# Nanobody mutations against an extradiol ring-cleavage dioxygenase domain

The target is a bacterial protein containing an extradiol ring-cleavage dioxygenase class III subunit B domain: MSFDDTPLMPVVFVGHGTPMNAIEDNEFVHEWNRLGSELPRPRAILCVSAHWETRGTFVTAMDMPKTIHDFYGFPRELYNQRYAAPGSEELSAIVKDHVKTVELDYEWGLDHGSWSVLKHIYPSADIPVVQLSIDHFKGPQYHYELARELFFSPL

The starting binder is a 125-residue nanobody: DVQLVESGGGLVQPGGSLRLSCAASGRTSRIFVRGWFRQAPGKEREFVVAIIVSGETFDAVSLEGRFTISRDNAKNTVYLQINSLRPEDTAVYYCASSFRFSRDGYGLPELYSYWGQGTLVTVSS

Computed backbone of the complex, before any changes:
């Protein structure tokens, strides 16, 4: 399925704070709820999480990414949180086609850097989510250039 | 695939020191994190220490800095230096690694893809 028929979507940069924001009611959560009400609904989300670091650049390609609880020392209620958004094989393939260095990953999932925010922006978890890793050995310029390649695609 | 082989376990006296080794083979160029876990009888596997590709290390606060990880990249080997050994350090020590890393989850066994068979450390009084 092509994404070229969708409205132009904004690029959003957010900090997630602590993992506890997934279950708390505070000023950050209220802002994320407001953001979800103001943004156009996308057909899919490409999320770059600072909490997924790799050697090289990877994109998640599974159909049903698991919810990763990549933290410890927190209340049991937080470890019970799930954000069961689907993946998107189509979006993953598009990313791989436009960025030559990208590899597919079938084992990661949605880490807390993504799901702890997305559960408040899009609480129904019905919009496909694909994650892109941060290449530990590359600086900001590399990641900027990678984003520009995706910008010129018919996404 | 990655294979991990631990060595250096054995019987030591309280207050002593021991150095464990973990040699990696296979697709080692993709390893991002290497770490040590331990499992005492009847207990859950416990995080000890890890090192990532940059050389940054992560250690379990509860172990009070007695456990130090180091590496020799030319030999694809990491070491666990254990100092001031106590009887409660008796455990099977496991080497683990992964191609994927989350900075807040460095101590979670489920985030490590490859494991060694373990080496037994016994501290007897």
């Amino acid at each position: 399925m092509s994404f070229d028929d969708t409205p132009l979507m904004p690029v959003v940069f957010v900090g997630h704070g602590t993992p506890m924001n997934a279950i708390e009611d505070n000023e950050f959560v209220h802002e994320w709820n407001r953001l979800g009400s103001e943004l156009p609904r996308p057909r899919a989300i490409l999320c770059v999480s600072a909490h997924w670091e790799t050697r090289g650049t990877f994109v998640t390609a599974m159909d049903m990414p698991k919810t990763i609880h990549d933290f410890y020392g927190f209340p049991r209620e937080l470890y019970n949180q799930r954000y069961a958004a689907p993946g998107s094989e189509e979006l993953s393939a598009i990313v791989k086609d436009h960025v030559k260095t990208v590899e597919l990953d079938y084992e990661w999932g949605l880490d807390h850097g993504s799901w702890s925010v997305l559960k408040h922006i899009y609480p129904s978890a019905d919009i496909p989510v694909v994650q892109l890793s941060i290449d530990h050995f590359k600086g900001p310029q590399y990641h900027y250039e990678l984003a520009r390649e995706l910008f010129f695609s018919p996404l | 695939d990655v294979q991990l082989v631990e060595s250096g376990g054995g019987l030591v006296q309280p207050g002593g020191s021991l150095r464990l080794s973990c040699a990696a083979s296979g697709r080692t160029s993709r390893i991002f994190v290497r770490g040590w876990f331990r499992q005492a009888p009847g207990k859950e596997r416990e995080f000890v220490v890890a090192i990532i590709v940059s050389g940054e290390t992560f250690d379990a606060v509860s172990l009070e800095g007695r456990f130090t990880i180091s590496r020799d990249n030319a030999k694809n080997t990491v070491y666990l230096q254990i100092n001031s050994l106590r009887p409660e350090d008796t455990a099977v020590y496991y080497c683990a690694s992964s191609f994927r890393f989350s900075r807040d989850g460095y101590g979670l066994p489920e985030l490590y893809s490859y494991w060694g068979q373990g080496t037994l450390v016994t501290v007897s009084s």

The site consists mostly of target loops, including His51 to Arg55, Ile68 to Tyr72, Glu107, Trp108, His136 and Phe137, with His112 on a helix and Phe58 and Asp105 on strands. The binder's CDR3 lies against the acidic and aromatic residues around target Glu53, Asp70 and Trp108, while CDR1 and CDR2 cover the region around Arg55 and His136.

All structures, and all verdicts on whether binding improves, declines or holds, come from computation rather than measurement. Numbering is sequential along each chain, not by an antibody scheme. Each candidate is compared with the parent sequence, the best design up to that point.

## Arg100Lys + Ser102Arg + Gly107Trp

Arg100Lys + Ser102Arg + Gly107Trp, all in CDR3, renders the binder far less potent in the prediction. In the parent, Arg100 forms salt bridges with target Asp105 and Glu107, Ser102 hydrogen-bonds to target Asp70 and the His51 backbone, and Gly107 grazes target Tyr72. The candidate has no reliably modelled complex, and blame cannot be assigned to any one mutation.

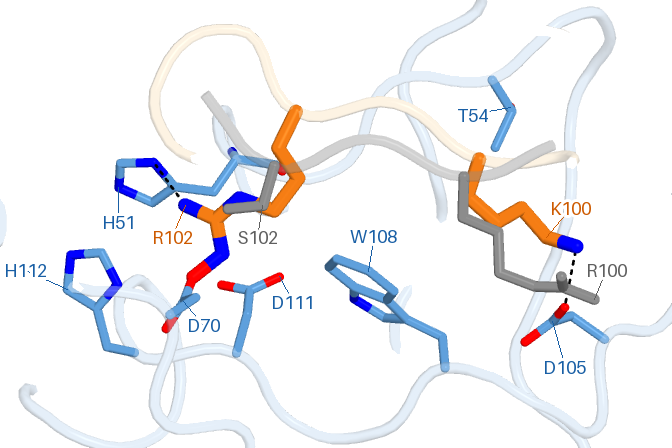
Arg100Lys and Ser102Arg near target His51, Asp70, Asp105 and Trp108, with old side chains gray, new ones orange and target residues blue. Here and below, any dashes link polar atoms that lie close in one sampled model; some don't hold up in repeat predictions, and the text doesn't count them.

## Ile52Thr

With Ile52Thr introduced in CDR2, predicted affinity holds steady. Isoleucine only brushes target His136, and threonine makes no lasting contact. Binder Val53 also stops packing against His136, without evident cost. The parent stays.

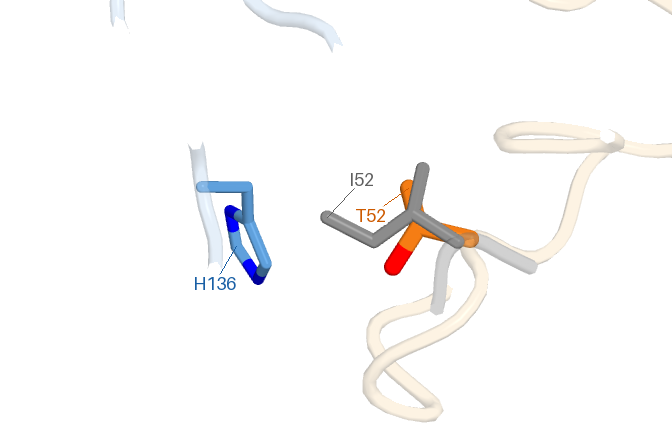
Ile52Thr beside target His136.

## Ser102Asn

Versus the parent sequence, Ser102Asn is predicted to bind worse. Serine's short side chain sits against target Asp70 and Trp108, and the residue hydrogen-bonds to Asp70 and the His51 backbone. Asparagine yields no dependable pose. It too can hydrogen-bond, so its extra size is a plausible cause.

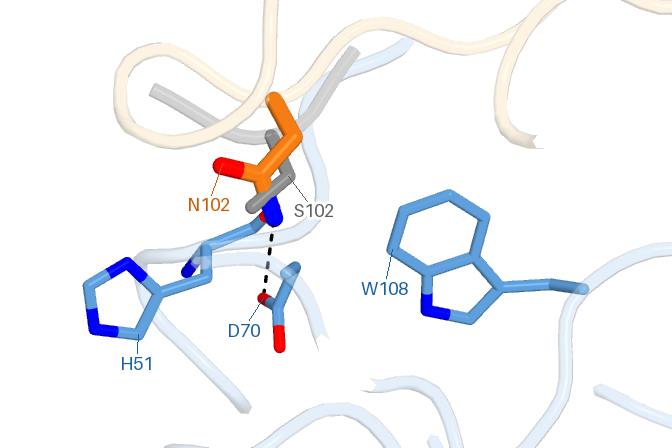
Ser102Asn among target His51, Asp70 and Trp108.

## Gly105Thr

Computed affinity following Gly105Thr turns out much lower. This CDR3 glycine makes a backbone-to-backbone hydrogen bond with target Asp70, whereas the threonine candidate cannot be placed with confidence. Glycine allows close approach and backbone angles that other residues resist, and the loop may need either.

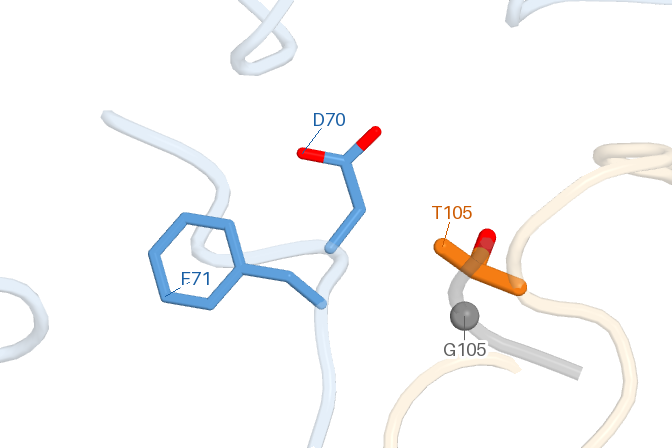
Gly105Thr next to target Asp70 and Phe71.

## Gly107Leu

Taken alone, the Gly107Leu variant is expected to bind more tightly than the parent. Leucine packs against target Tyr72, which glycine hardly reaches. Binder Leu108 gives up its own contact with Tyr72, and binder Asp104 leaves target Phe71. Covering the aromatic ring with a hydrophobic side chain probably outweighs these losses. This candidate becomes the parent sequence.

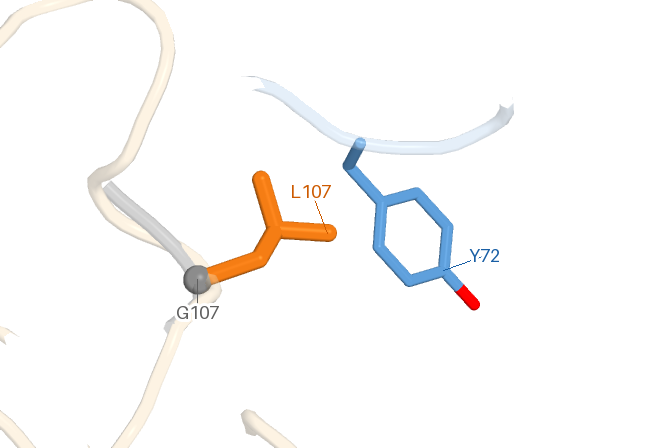
Gly107Leu beside target Tyr72.

## Arg100His

Predicted affinity for the Arg100His variant goes up. Arginine's salt bridges with target Asp105 and Glu107 become hydrogen bonds, and packing against Trp108 persists. Histidine also hydrogen-bonds to and packs against target Trp52, while binder Ser54 loses contact with His136. A compact polar ring seems to suit this mix of tryptophans and acids better than a long, charged chain. The mutation is carried forward.

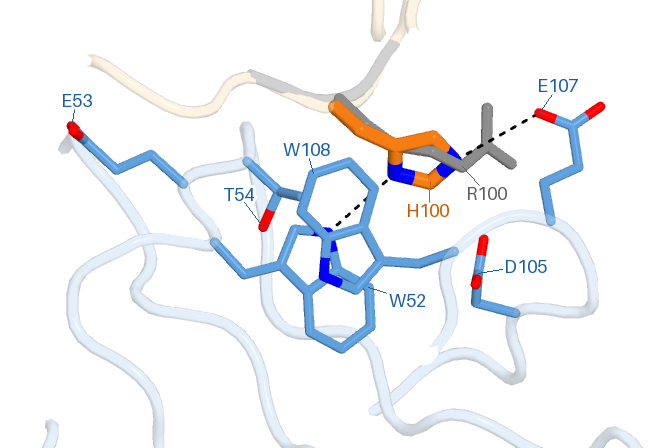
Arg100His with target Trp52, Asp105, Glu107 and Trp108.

## Phe32Val + Ile52Thr + Asp104Ser

Phe32Val + Ile52Thr + Asp104Ser, spanning all three CDRs, makes the binder more potent in the model. Val32 keeps phenylalanine's contacts with target Thr54, Arg55 and His136 but loses Glu53. Thr52 packs against His136, where isoleucine has no steady contact. Ser104 trades aspartate's packing on target His112 for hydrogen bonds to His51 and to Asp70's side chain and backbone. Removing a negative charge near Asp70 may help.

Elsewhere, binder Arg30 gains contact with target Phe58, Ser54 a hydrogen bond to His136, and Leu108 contact with Phe71. Binder His100 and Ser113 lose hydrogen bonds to Asp105 and Glu107 respectively, and Ser102 leaves Trp108. Ile52Thr is neutral alone on an earlier parent, but no candidate isolates the source of this gain. All three mutations enter the parent sequence.

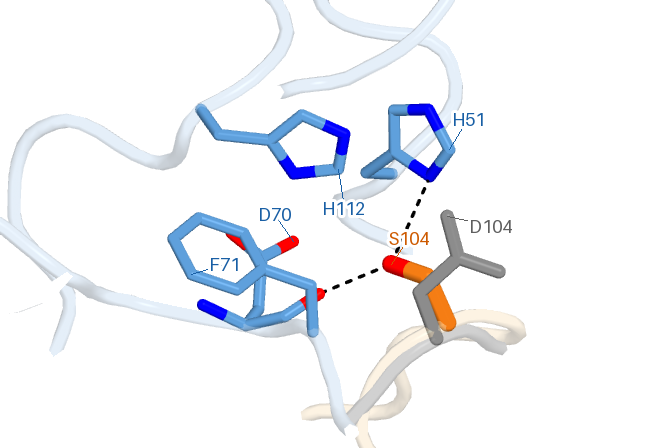
Asp104Ser among target His51, Asp70, Phe71 and His112.

## Ser29Asn + Ser102Asn + Ser113Thr

With Ser29Asn + Ser102Asn + Ser113Thr introduced, predicted affinity falls. Asn29 in CDR1 keeps the backbone hydrogen bond to target Arg55, and Thr113 in CDR3, like serine, only skims Glu107. Asn102 retains serine's hydrogen bonds and adds packing against target His51, Asp70 and Trp108. However, binder Ser104 loses a hydrogen bond to Asp70, and Val53 leaves His136. Crowding by Asn102 is the likeliest explanation, given its earlier result alone, though the other mutations may contribute.

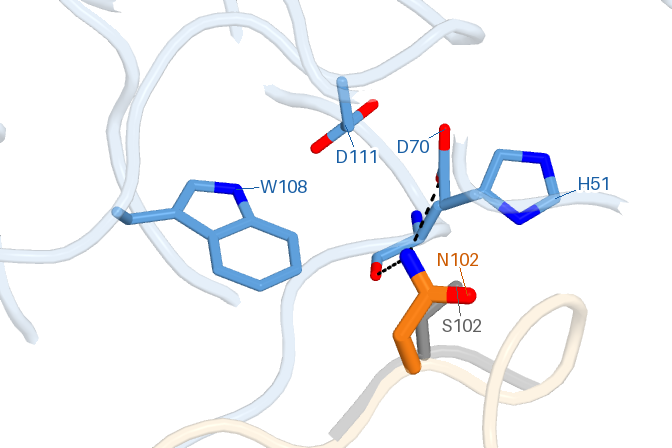
Ser102Asn with target His51, Asp70, Trp108 and Asp111.

## Tyr114Glu

Versus the parent sequence, Tyr114Glu is predicted to bind about equally well. This CDR3 tyrosine has only a glancing contact with target Glu107, and glutamate has no steady partner. The position appears peripheral, and the parent is retained.

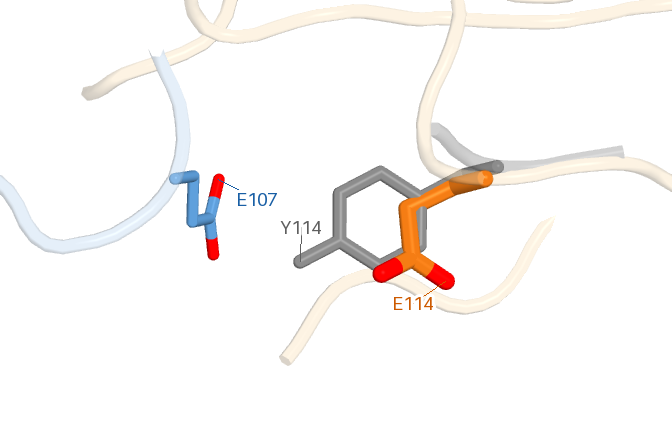
Tyr114Glu near target Glu107.

## Gly105Lys

Modelled affinity following Gly105Lys turns out far lower. In this parent, glycine only lightly touches target Asp70 and Phe71. Lysine packs against both, but binder Ser102 loses its hydrogen bond to Asp70, and binder Val32 and Val53 lose contact with Arg55 and His136 respectively. Together with the threonine result, this suggests that a side chain here disturbs how the binder seats.

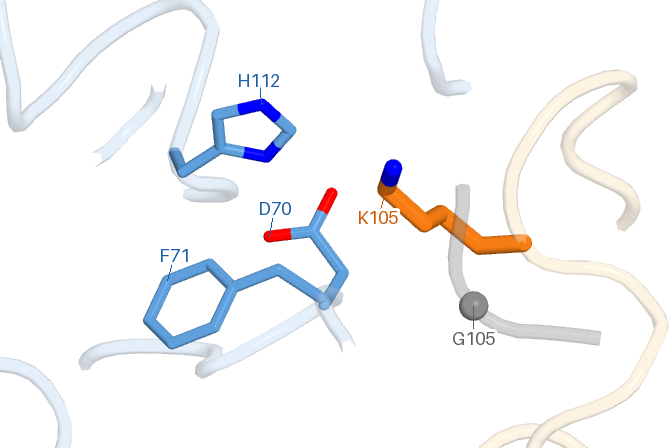
Gly105Lys with target Asp70, Phe71 and His112.

## Ile31Asp

On its own, the Ile31Asp variant is expected to bind about as tightly as the parent. Either CDR1 residue hydrogen-bonds to target Arg55 through the backbone, and aspartate adds no salt bridge. Binder His100 regains its bond to target Asp105, while Val53 and Leu108 lose packing on His136 and Phe71 respectively. The mutation is not kept.

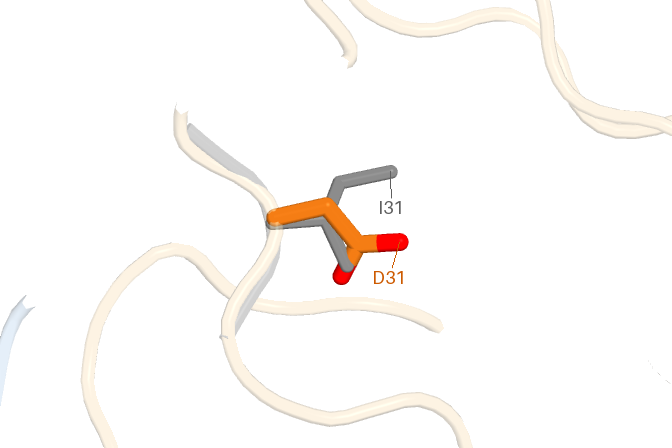
Ile31Asp, with no target residue close enough to be drawn.

## Ser29Tyr

Predicted affinity for the Ser29Tyr variant stays about the same. The backbone hydrogen bond to target Arg55 survives, and the ring finds no new partner, so the parent stands.

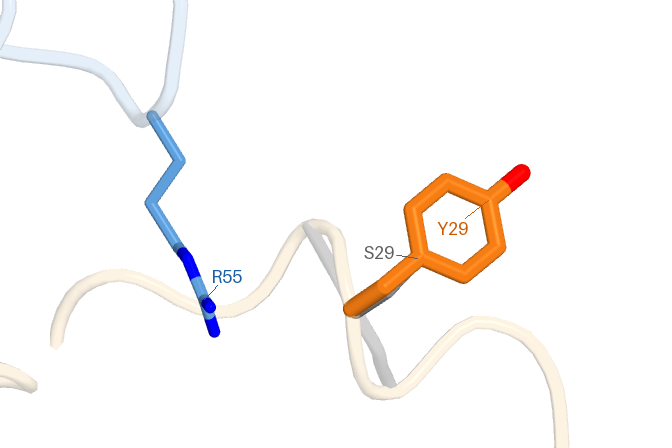
Ser29Tyr near target Arg55.

## Ser102Trp

Ser102Trp renders the binder much less potent by computation. Tryptophan packs against target Trp108 but forfeits serine's hydrogen bonds to Asp70 and the His51 backbone. Binder Val32 also loses contact with Arg55. Every candidate with a larger residue at 102 fares worse, which points to a tight polar niche.

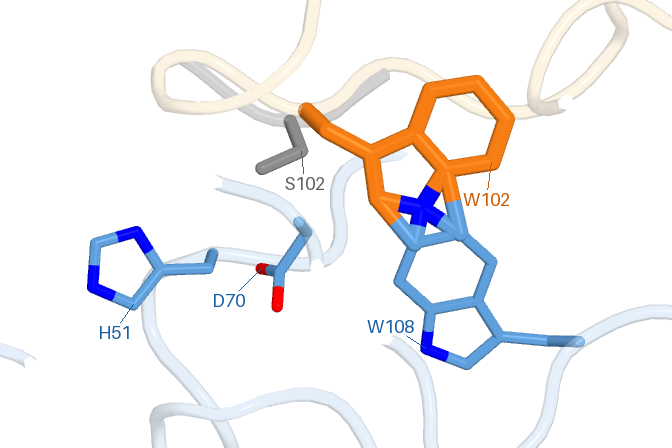
Ser102Trp against target His51, Asp70 and Trp108.

## Ser104Thr

With Ser104Thr introduced, predicted affinity is essentially unchanged. Threonine keeps serine's hydrogen bonds to target Asp70, loses the one to His51 and packs against His112. The shared hydroxyl probably explains the tolerance. Serine remains in the parent.

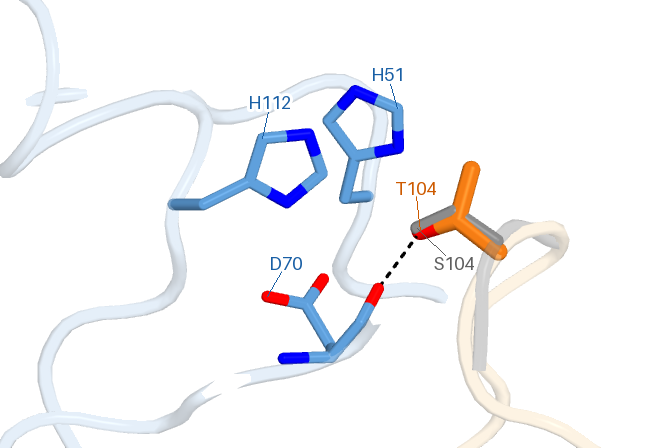
Ser104Thr among target His51, Asp70 and His112.

## Ser29Leu

Versus the parent sequence, Ser29Leu binds about equally well in the model and is not adopted. Leucine preserves the backbone hydrogen bond to target Arg55, as asparagine and tyrosine do, so the side chain seems to matter little.

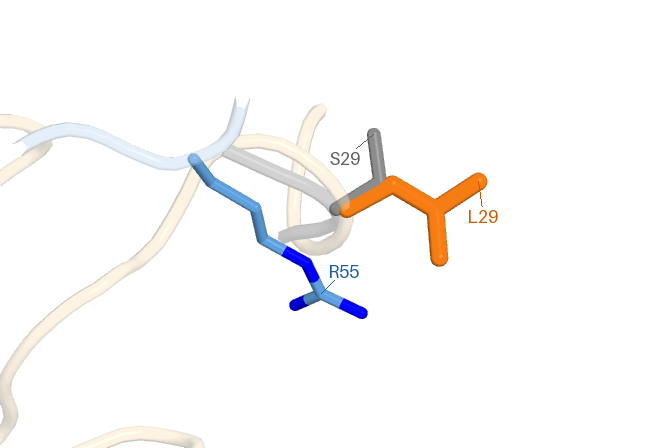
Ser29Leu near target Arg55.

## Ser104Trp

Computed affinity following Ser104Trp turns out lower. Tryptophan packs against target Pro19, His51, Phe71, Phe74 and His112, and binder His100 regains its bond to Asp105. Serine's hydrogen bonds to His51 and Asp70 disappear, however, and the broader packing apparently does not compensate.

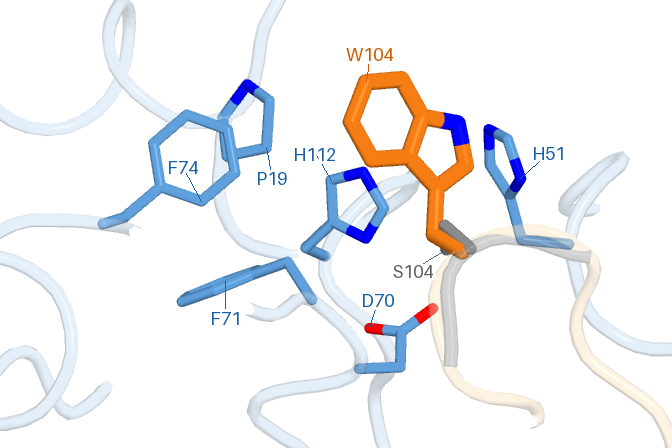
Ser104Trp among target Pro19, His51, Asp70, Phe71, Phe74 and His112.

## Phe32Val + Ile52Thr + Arg100His + Asp104Ser + Gly107Leu

The best design carries these five mutations. It has a confidently modelled interface and is predicted to bind far better than the starting nanobody.

Its sequence is: DVQLVESGGGLVQPGGSLRLSCAASGRTSRIVVRGWFRQAPGKEREFVVAITVSGETFDAVSLEGRFTISRDNAKNTVYLQINSLRPEDTAVYYCASSFHFSRSGYLLPELYSYWGQGTLVTVSS

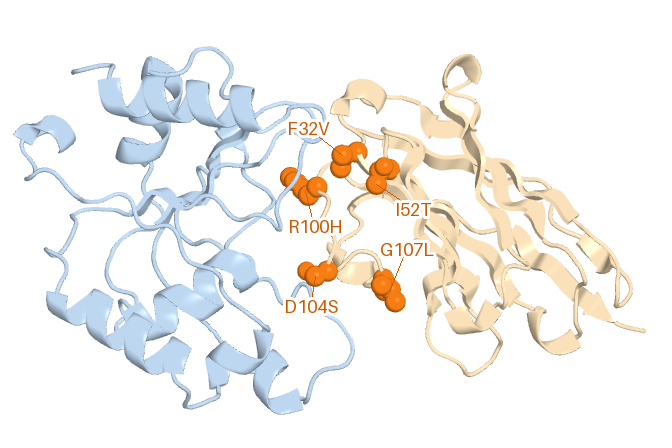
The final complex, with the target pale blue, the binder pale orange and the side chains that differ from the start as orange spheres.

## What this target wants

The predictions favor a CDR3 that brings compact polar residues to the target's acidic and aromatic loops. Binder position 100 prefers histidine to arginine, reaching target Trp52, Glu107 and Trp108. Position 102 favors serine and 104 serine or threonine, both bonding to target Asp70. Position 105 does best as glycine, and leucine at 107 covers target Tyr72.

Several other binder residues hold the modelled interface without having been tested individually. Phe101 makes a backbone hydrogen bond and Arg103 a salt bridge with target Glu53, while Leu108 and Leu111 pack against Asp70. Val32, Thr52, Val53 and Ser54 gather around target His136. Positions 29 and 31, which bond to target Arg55 through the backbone, tolerate the substitutions tried singly, as does the peripheral 114.

The predictions argue against enlarging 102, adding a side chain at 105, or exchanging the hydroxyl at 104 for a bulky aromatic ring, even when the larger residue touches more of the target.